The surface covered by this nanobody was largely helical, a hydrophobic patch bordered by polar and charged side chains. It belonged to an HPr domain-containing protein from Cellvibrionales, and the sequence used may represent just one domain.

Target sequence: MIKREVIIENKLGLHARAATKLARLASRYNSRAQVYKDDKSADVKSIISLLILEARCGTSLTFEFTGNDEEIVAMEVQRLVADKFGEDS

Starting nanobody: QVQLQESGGGLVQPGGSLRLSCAASGFTSNVVAMSWVRQAPGEGREWVSDIKGRDGPTFYADSVKGRFTIARDNVKNTLYLLMDSLKSDDTAVYYCVRIDEDPDDPDAYNIHWGQGTQVTVSS

Computed backbone of the complex, before any changes:
């Protein structure tokens, strides 16, 4: 199991486009993926569960990955968040 | 007009079963996912289940796993939620949600919500 703490850096936060990119990325891997915002949690592979977190720019999230490809998916998710989900700001 | 219409809610005793339906109409783009979301009185929205694309896969919140089944009939363009072993905590308005691709922008997505159907689990 791998834990990674990230901060949402894109201006719009974890909105529909960002959540879709995140869920699609996680879905390419076998590992179970959970994300936590304080006491709320979401399945990283579910676009809607991500949207319900309402994670805005500046929000700290904790990701947990468990599976045979947990290291790769953790790295890819950290990269996507750091790249602001491919958004200019 | 794009529309989602839920039905099948009602009053049921604990341990009972219900089948919710969501009829979809007016859509011209590819579906990314369909979901059930619920909201109990005075509480925030809670994700219940997803089905991705036309054929799956399916995903469930831990609170409903093993008791609820999401299914889609692509011929009727209808989403179902089969609910078994219902508990009082399942009392909520259940919403059907659909996510489509924007055919003109592969990074854009449209999210559509139904009006909701009430499920009440009470003895």
């Amino acid at each position: 199991m791998i834990k990674r703490e990230v901060i949402i850096e894109n201006k719009l936060g974890l909105h529909a486009r960002a959540a879709t990119k995140l869920a699609r990325l996680a879905s390419r891997y076998n590992s179970r993926a959970q994300v936590y915002k304080d006491d709320k949690s979401a399945d990283v592979k579910s676009i809607i569960s991500l949207l319900i977190l309402e994670a805005r720019c500046g929000t700290s999230l904790t990701f947990e990955f468990t599976g045979n490809d947990e290291e790769i998916v953790a790295m890819e998710v950290q990269r996507l968040v750091a790249d602001k989900f491919g958004e200019d700001s | 007009q794009v529309q989602l219409q839920e039905s099948g809610g009602g009053l049921v005793q604990p341990g009972g079963s219900l089948r919710l339906s969501c009829a979809a109409s007016g859509f011209t783009s590819n579906v990314v996912a369909m979901s059930w979301v619920r909201q109990a009185p005075g509480e925030g929205r809670e994700w219940v289940s997803d089905i991705k694309g036309r054929d799956g896969p399916t995903f469930y919140a831990d609170s409903v796993k093993g008791r609820f089944t999401i299914a889609r009939d692509n011929v009727k363009n209808t989403l179902y939620l089969l609910m078994d072993s219902l508990k009082s905590d399942d009392t909520a308005v259940y919403y059907c949600v659909r996510i489509d691709e924007d055919p003109d922008d592969p990074d854009a997505y449209n999210i559509h919500w139904g009006q909701g159907t009430q499920v009440t689990v009470s003895s």

All structures and binding outcomes here were predicted computationally, and none was measured. Numbering runs sequentially along each chain, not by an antibody scheme. Every mutation was made in the binder, on the parent sequence, meaning the best design up to that point.

The first design changed V to I at position 32, in CDR1, where the valine only grazed target I47. Predicted affinity was conserved. The isoleucine was equally peripheral, so its extra carbon probably had little to pack against. The parent sequence was kept.

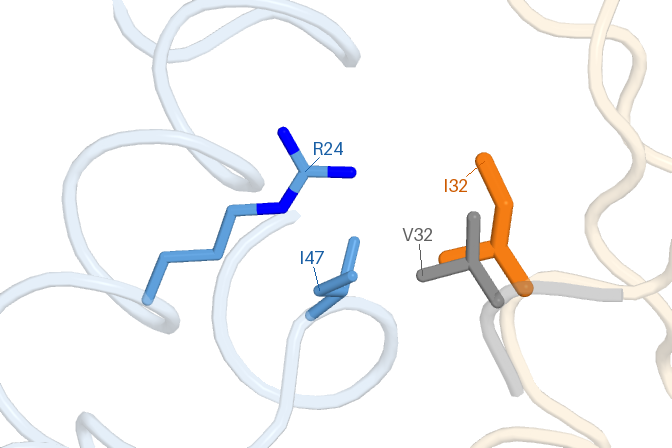
V to I at position 32, with the old side chain in gray, the new one in orange and target R24 and I47 in blue. Dashes in these pictures mark polar contacts in a single prediction; the text follows the consensus of the predictions, so the two can differ.

Next came A to T at position 33, in CDR1, with I to V at position 111, in CDR3. The alanine had no consistent contact, and the isoleucine brushed target L51. The target was predicted to find this design a far tighter partner, and both mutations were carried forward. T33 rested against target I47, while V111 skimmed target A16 and L51. Binder R45 and Y109 gained packing with target I52 and R17, respectively, and binder F59 left target K45. A closer overall fit seemed likely, though neither mutation could be credited alone.

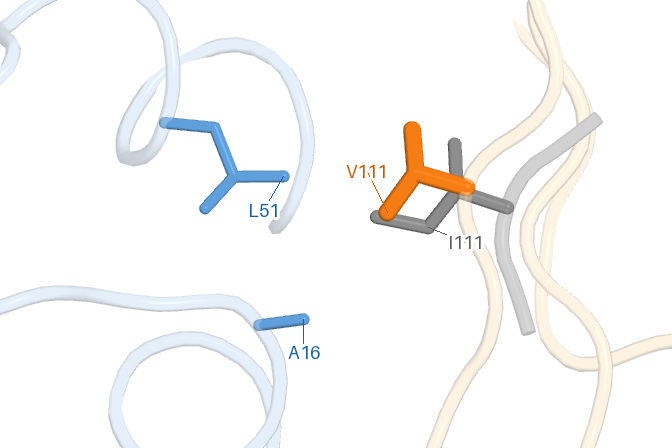
I to V at position 111, with target A16 and L51.

K to P at position 52 was paired with Y to E at position 109. The CDR2 lysine hydrogen-bonded to target S27 and the backbone of target K45. The CDR3 tyrosine lay across target A16, R17 and T20 and hydrogen-bonded to target R24. Modelled binding stayed about level, and the parent sequence stood. P52 made no lasting contact and E109 only faint ones, while binder F59 returned to target K45. The contacts did not explain why these losses cost so little.

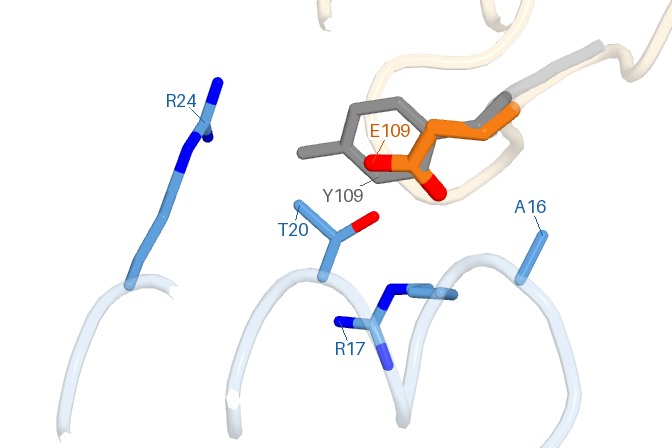
Y to E at position 109, with target A16, R17, T20 and R24.

Another design combined S to W at position 35 with D to S at position 107. The CDR1 serine sat against target I48, and the CDR3 aspartate just reached target R17. Introducing the pair greatly lowered predicted binding, and the binder could not be placed reliably. Tryptophan may have been too large beside target I48, but the two effects were not separated.

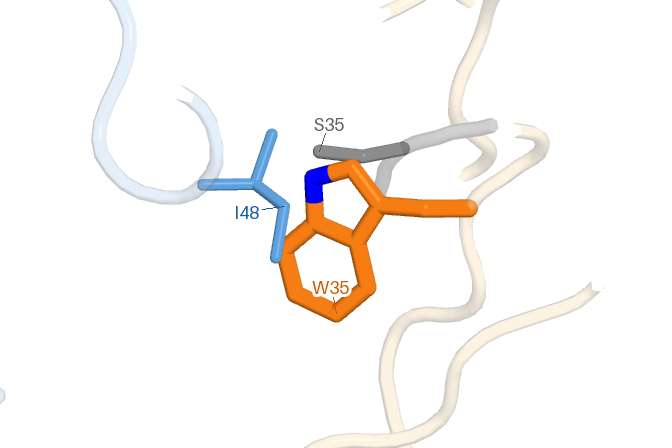
S to W at position 35, with target I48.

Y to D at position 109, made alone, replaced the tyrosine spanning target A16, R17, T20 and R24. In the parent sequence, this mutation sharply loosened computed binding and left no dependable pose. Lost ring packing could be only part of the reason, since glutamate had been tolerated alongside P52. The shorter reach of aspartate, or the absence of that second mutation, may have mattered.

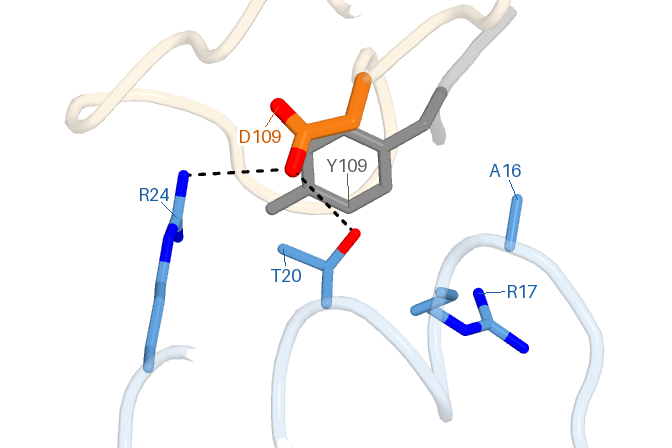
Y to D at position 109, with target A16, R17, T20 and R24.

D to L at position 50, in CDR2, replaced a carboxylate that lay against target S46 and hydrogen-bonded to it. Predicted affinity was severely compromised. L50 found no stable partner, the binder shifted, and its W47 lost target D43 and S46. New CDR3 links to target R17 and R24 did not compensate, suggesting that the aspartate had helped set the binder's position.

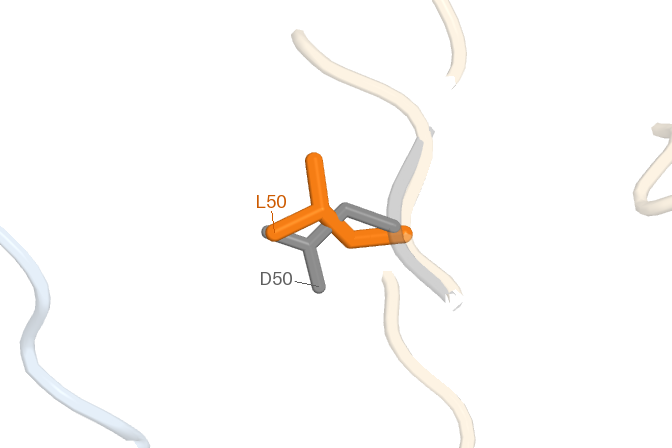
D to L at position 50, with the earlier binder overlaid on the new pose and no target residue near enough to draw.

Y to W at position 109 exchanged the ring covering target A16, R17 and T20 for a larger one. The target was expected to find this binder a much looser partner, and its placement was uncertain. The indole may have fitted poorly, and it lacked the hydroxyl suited to target R24.

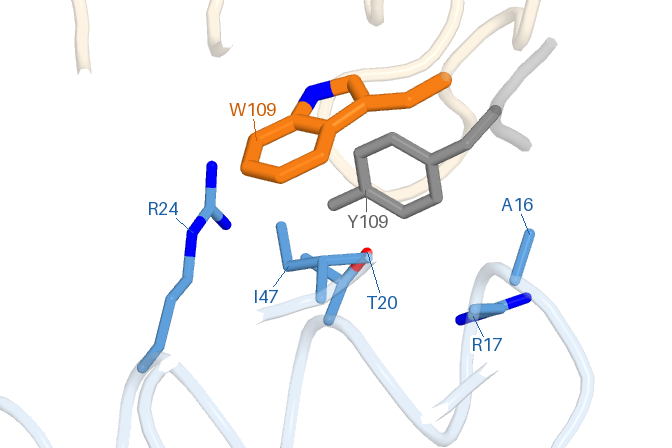
Y to W at position 109, with target A16, R17, T20, R24 and I47.

I to Y at position 99 altered a CDR3 residue nestled against target I47 and I48. Predicted binding went down steeply. No trustworthy pose emerged, but a rigid aromatic ring plausibly needed more room than these two isoleucines allowed.

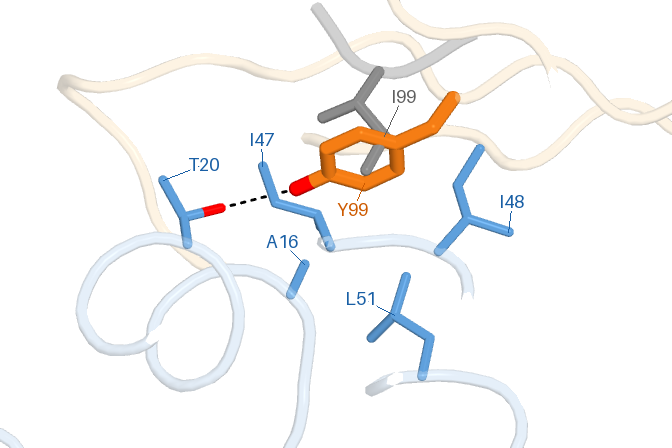
I to Y at position 99, with target A16, T20, I47, I48 and L51.

D to I at position 50 put a branched hydrocarbon in place of the hydrogen-bond partner of target S46. Introducing it lowered modelled binding by a wide margin. I50 met target I48, but the pose moved and binder W47 again parted from target D43 and S46. Hydrophobic contact apparently could not replace the polar anchor.

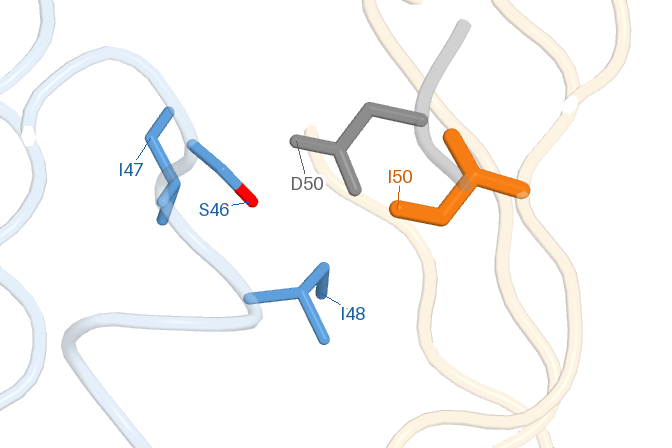
D to I at position 50, with target S46, I47 and I48.

I to V at position 99 took one carbon from the side chain touching target I47 and I48. The mutation tightened predicted binding and entered the parent sequence. V99 retained only target I48, while binder D107 settled against target R17 and binder V111 against target L51. A smaller residue may have let the loop seat more closely, consistent with the tyrosine result here.

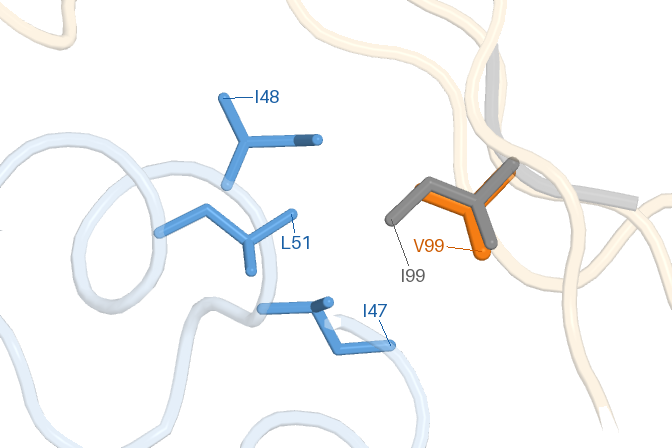
I to V at position 99, with target I47, I48 and L51.

F to L at position 59 changed a CDR2 residue with no persistent target contact in this parent sequence. Computed affinity was improved, and the mutation was kept. L59 packed against target K45 and S46, although binder V111 eased away from target L51. The more flexible leucine probably fitted this target loop better than a flat ring.

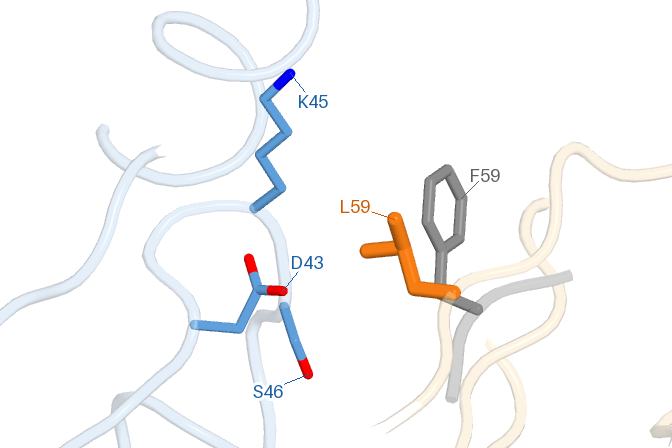
F to L at position 59, with target D43, K45 and S46.

D to Y at position 50 substituted a phenol for the carboxylate bonded to target S46. The resulting binder was predicted to be a far looser partner, with no well-defined pose. Tyrosine can also form hydrogen bonds, so the size or charge of aspartate probably mattered too.

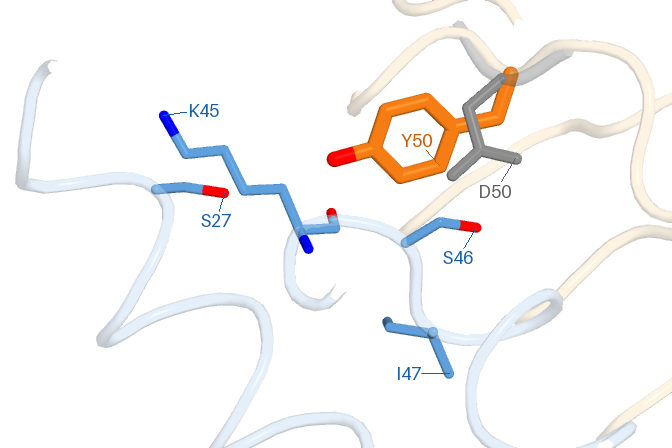
D to Y at position 50, overlaid on the earlier pose, with target S27, K45, S46 and I47.

S to H at position 35 enlarged the side chain next to target I48. Modelled binding fell a long way. H35 still touched that isoleucine, but binder T33 lost target I47. Target R24 also lost its hydrogen bond to binder Y109 and paired with binder E101. The ring may have wedged neighboring contacts apart.

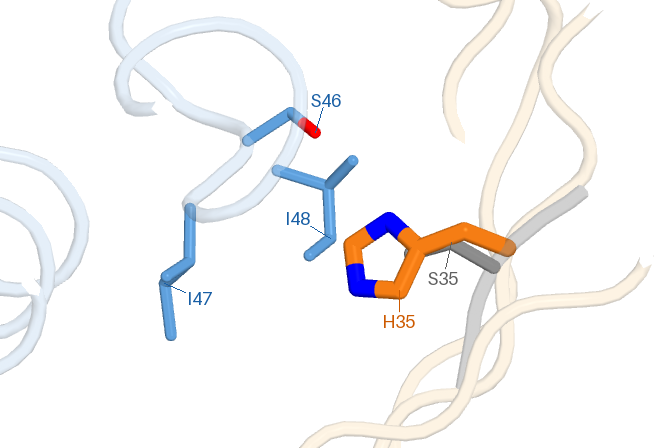
S to H at position 35, with target S46, I47 and I48.

T to W at position 33 came with D to W at position 107. The threonine contacted target I47, and the aspartate now formed a salt bridge with target R17. Introducing both markedly lowered predicted binding. W33 kept target I47 and W107 spread over target R17, T20, K21 and R24, yet binder V37 lost target I52 and binder Y109 lost target A16 and R17. Bulk at either site may have displaced more useful packing.

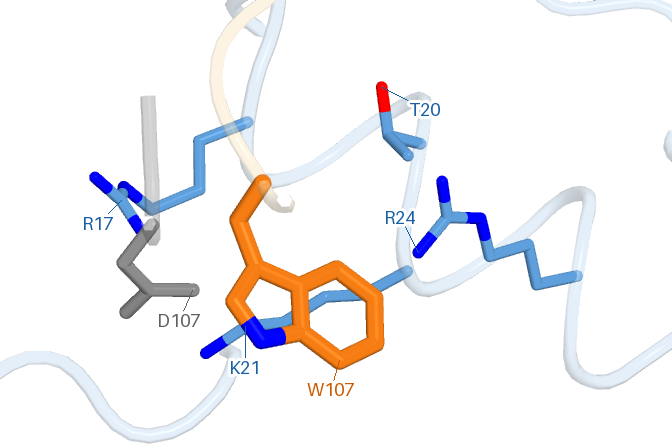
D to W at position 107, with target R17, T20, K21 and R24.

Y to V at position 109 was combined with V to W at position 111. The tyrosine engaged target A16, R17, T20 and R24, while the valine lightly touched target A16, I48 and L51. Together the mutations greatly loosened expected binding. V109 held only target T20, and W111 pressed on target I48 and L51. Binder T33 and R45 lost their packing, so the redistributed bulk may have unsettled the wider interface.

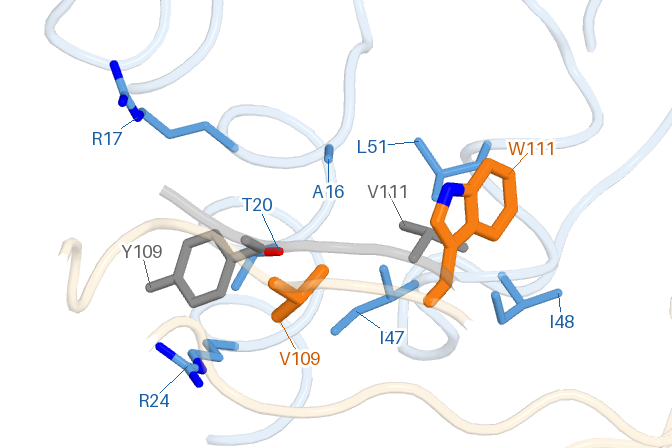
Y to V at position 109 and V to W at position 111, with target residues including T20, I48 and L51.

L to I at position 59 moved the branch point of the residue lying on target K45 and S46. Predicted affinity was essentially conserved, and leucine stayed. I59 made the same contacts, suggesting that either shape suited this site.

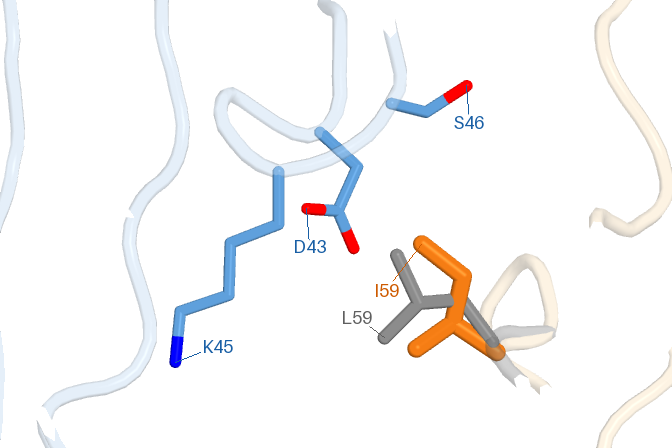
L to I at position 59, with target D43, K45 and S46.

D to R at position 50 and D to K at position 107 reversed the charges facing target S46 and R17, respectively. The target was predicted to find this design a much looser partner, and no reliable complex emerged. Arginine may have crowded the serine site, and lysine may have repelled target R17, but neither was tested alone.

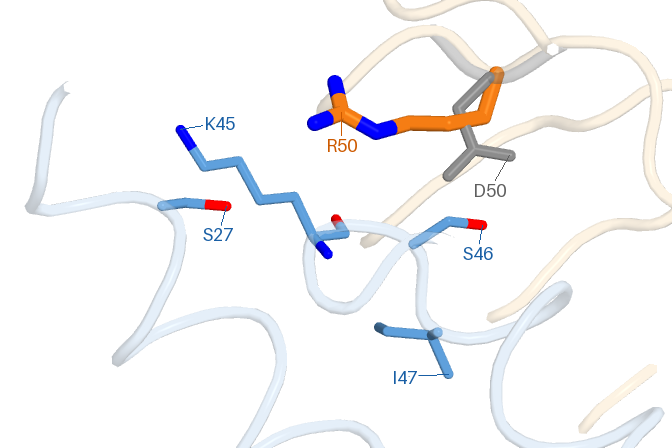
D to R at position 50, overlaid on the earlier pose, with target S27, K45, S46 and I47.

The best design overall carried A to T at position 33, F to L at position 59, and I to V at positions 99 and 111. It was predicted to bind far better than the start, with a confidently modelled interface.

Final sequence: QVQLQESGGGLVQPGGSLRLSCAASGFTSNVVTMSWVRQAPGEGREWVSDIKGRDGPTLYADSVKGRFTIARDNVKNTLYLLMDSLKSDDTAVYYCVRVDEDPDDPDAYNVHWGQGTQVTVSS

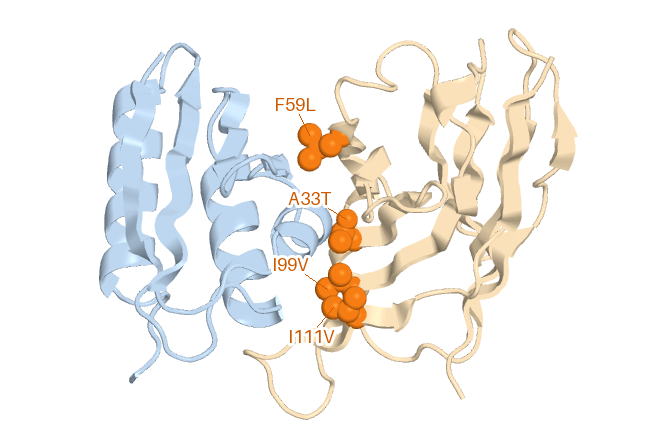
The final complex, with the target in pale blue, the binder in pale orange and side chains differing from the start as orange spheres.

The predictions favored compact side chains around target I47 and I48, namely binder T33, S35, V97 and V99, with V111 nearby. The framework contributed as well: binder W47 covered target D43, S46, I48 and S49, and binder V37 and R45 met target I52. At the target's K45 and S46 loop, the preference was for aspartate at binder position 50 and leucine or isoleucine at 59. Along the helix bearing target R17 and R24, the favored binder offered an acidic D107 and the ring and hydroxyl of Y109, although glutamate at 109 was tolerated together with P52. The predictions argued against replacing binder D50, putting rings at 35 or 99, or using aspartate or tryptophan at 109. Tryptophans at 33, 107 and 111 were also disfavored, though they appeared only in paired mutations.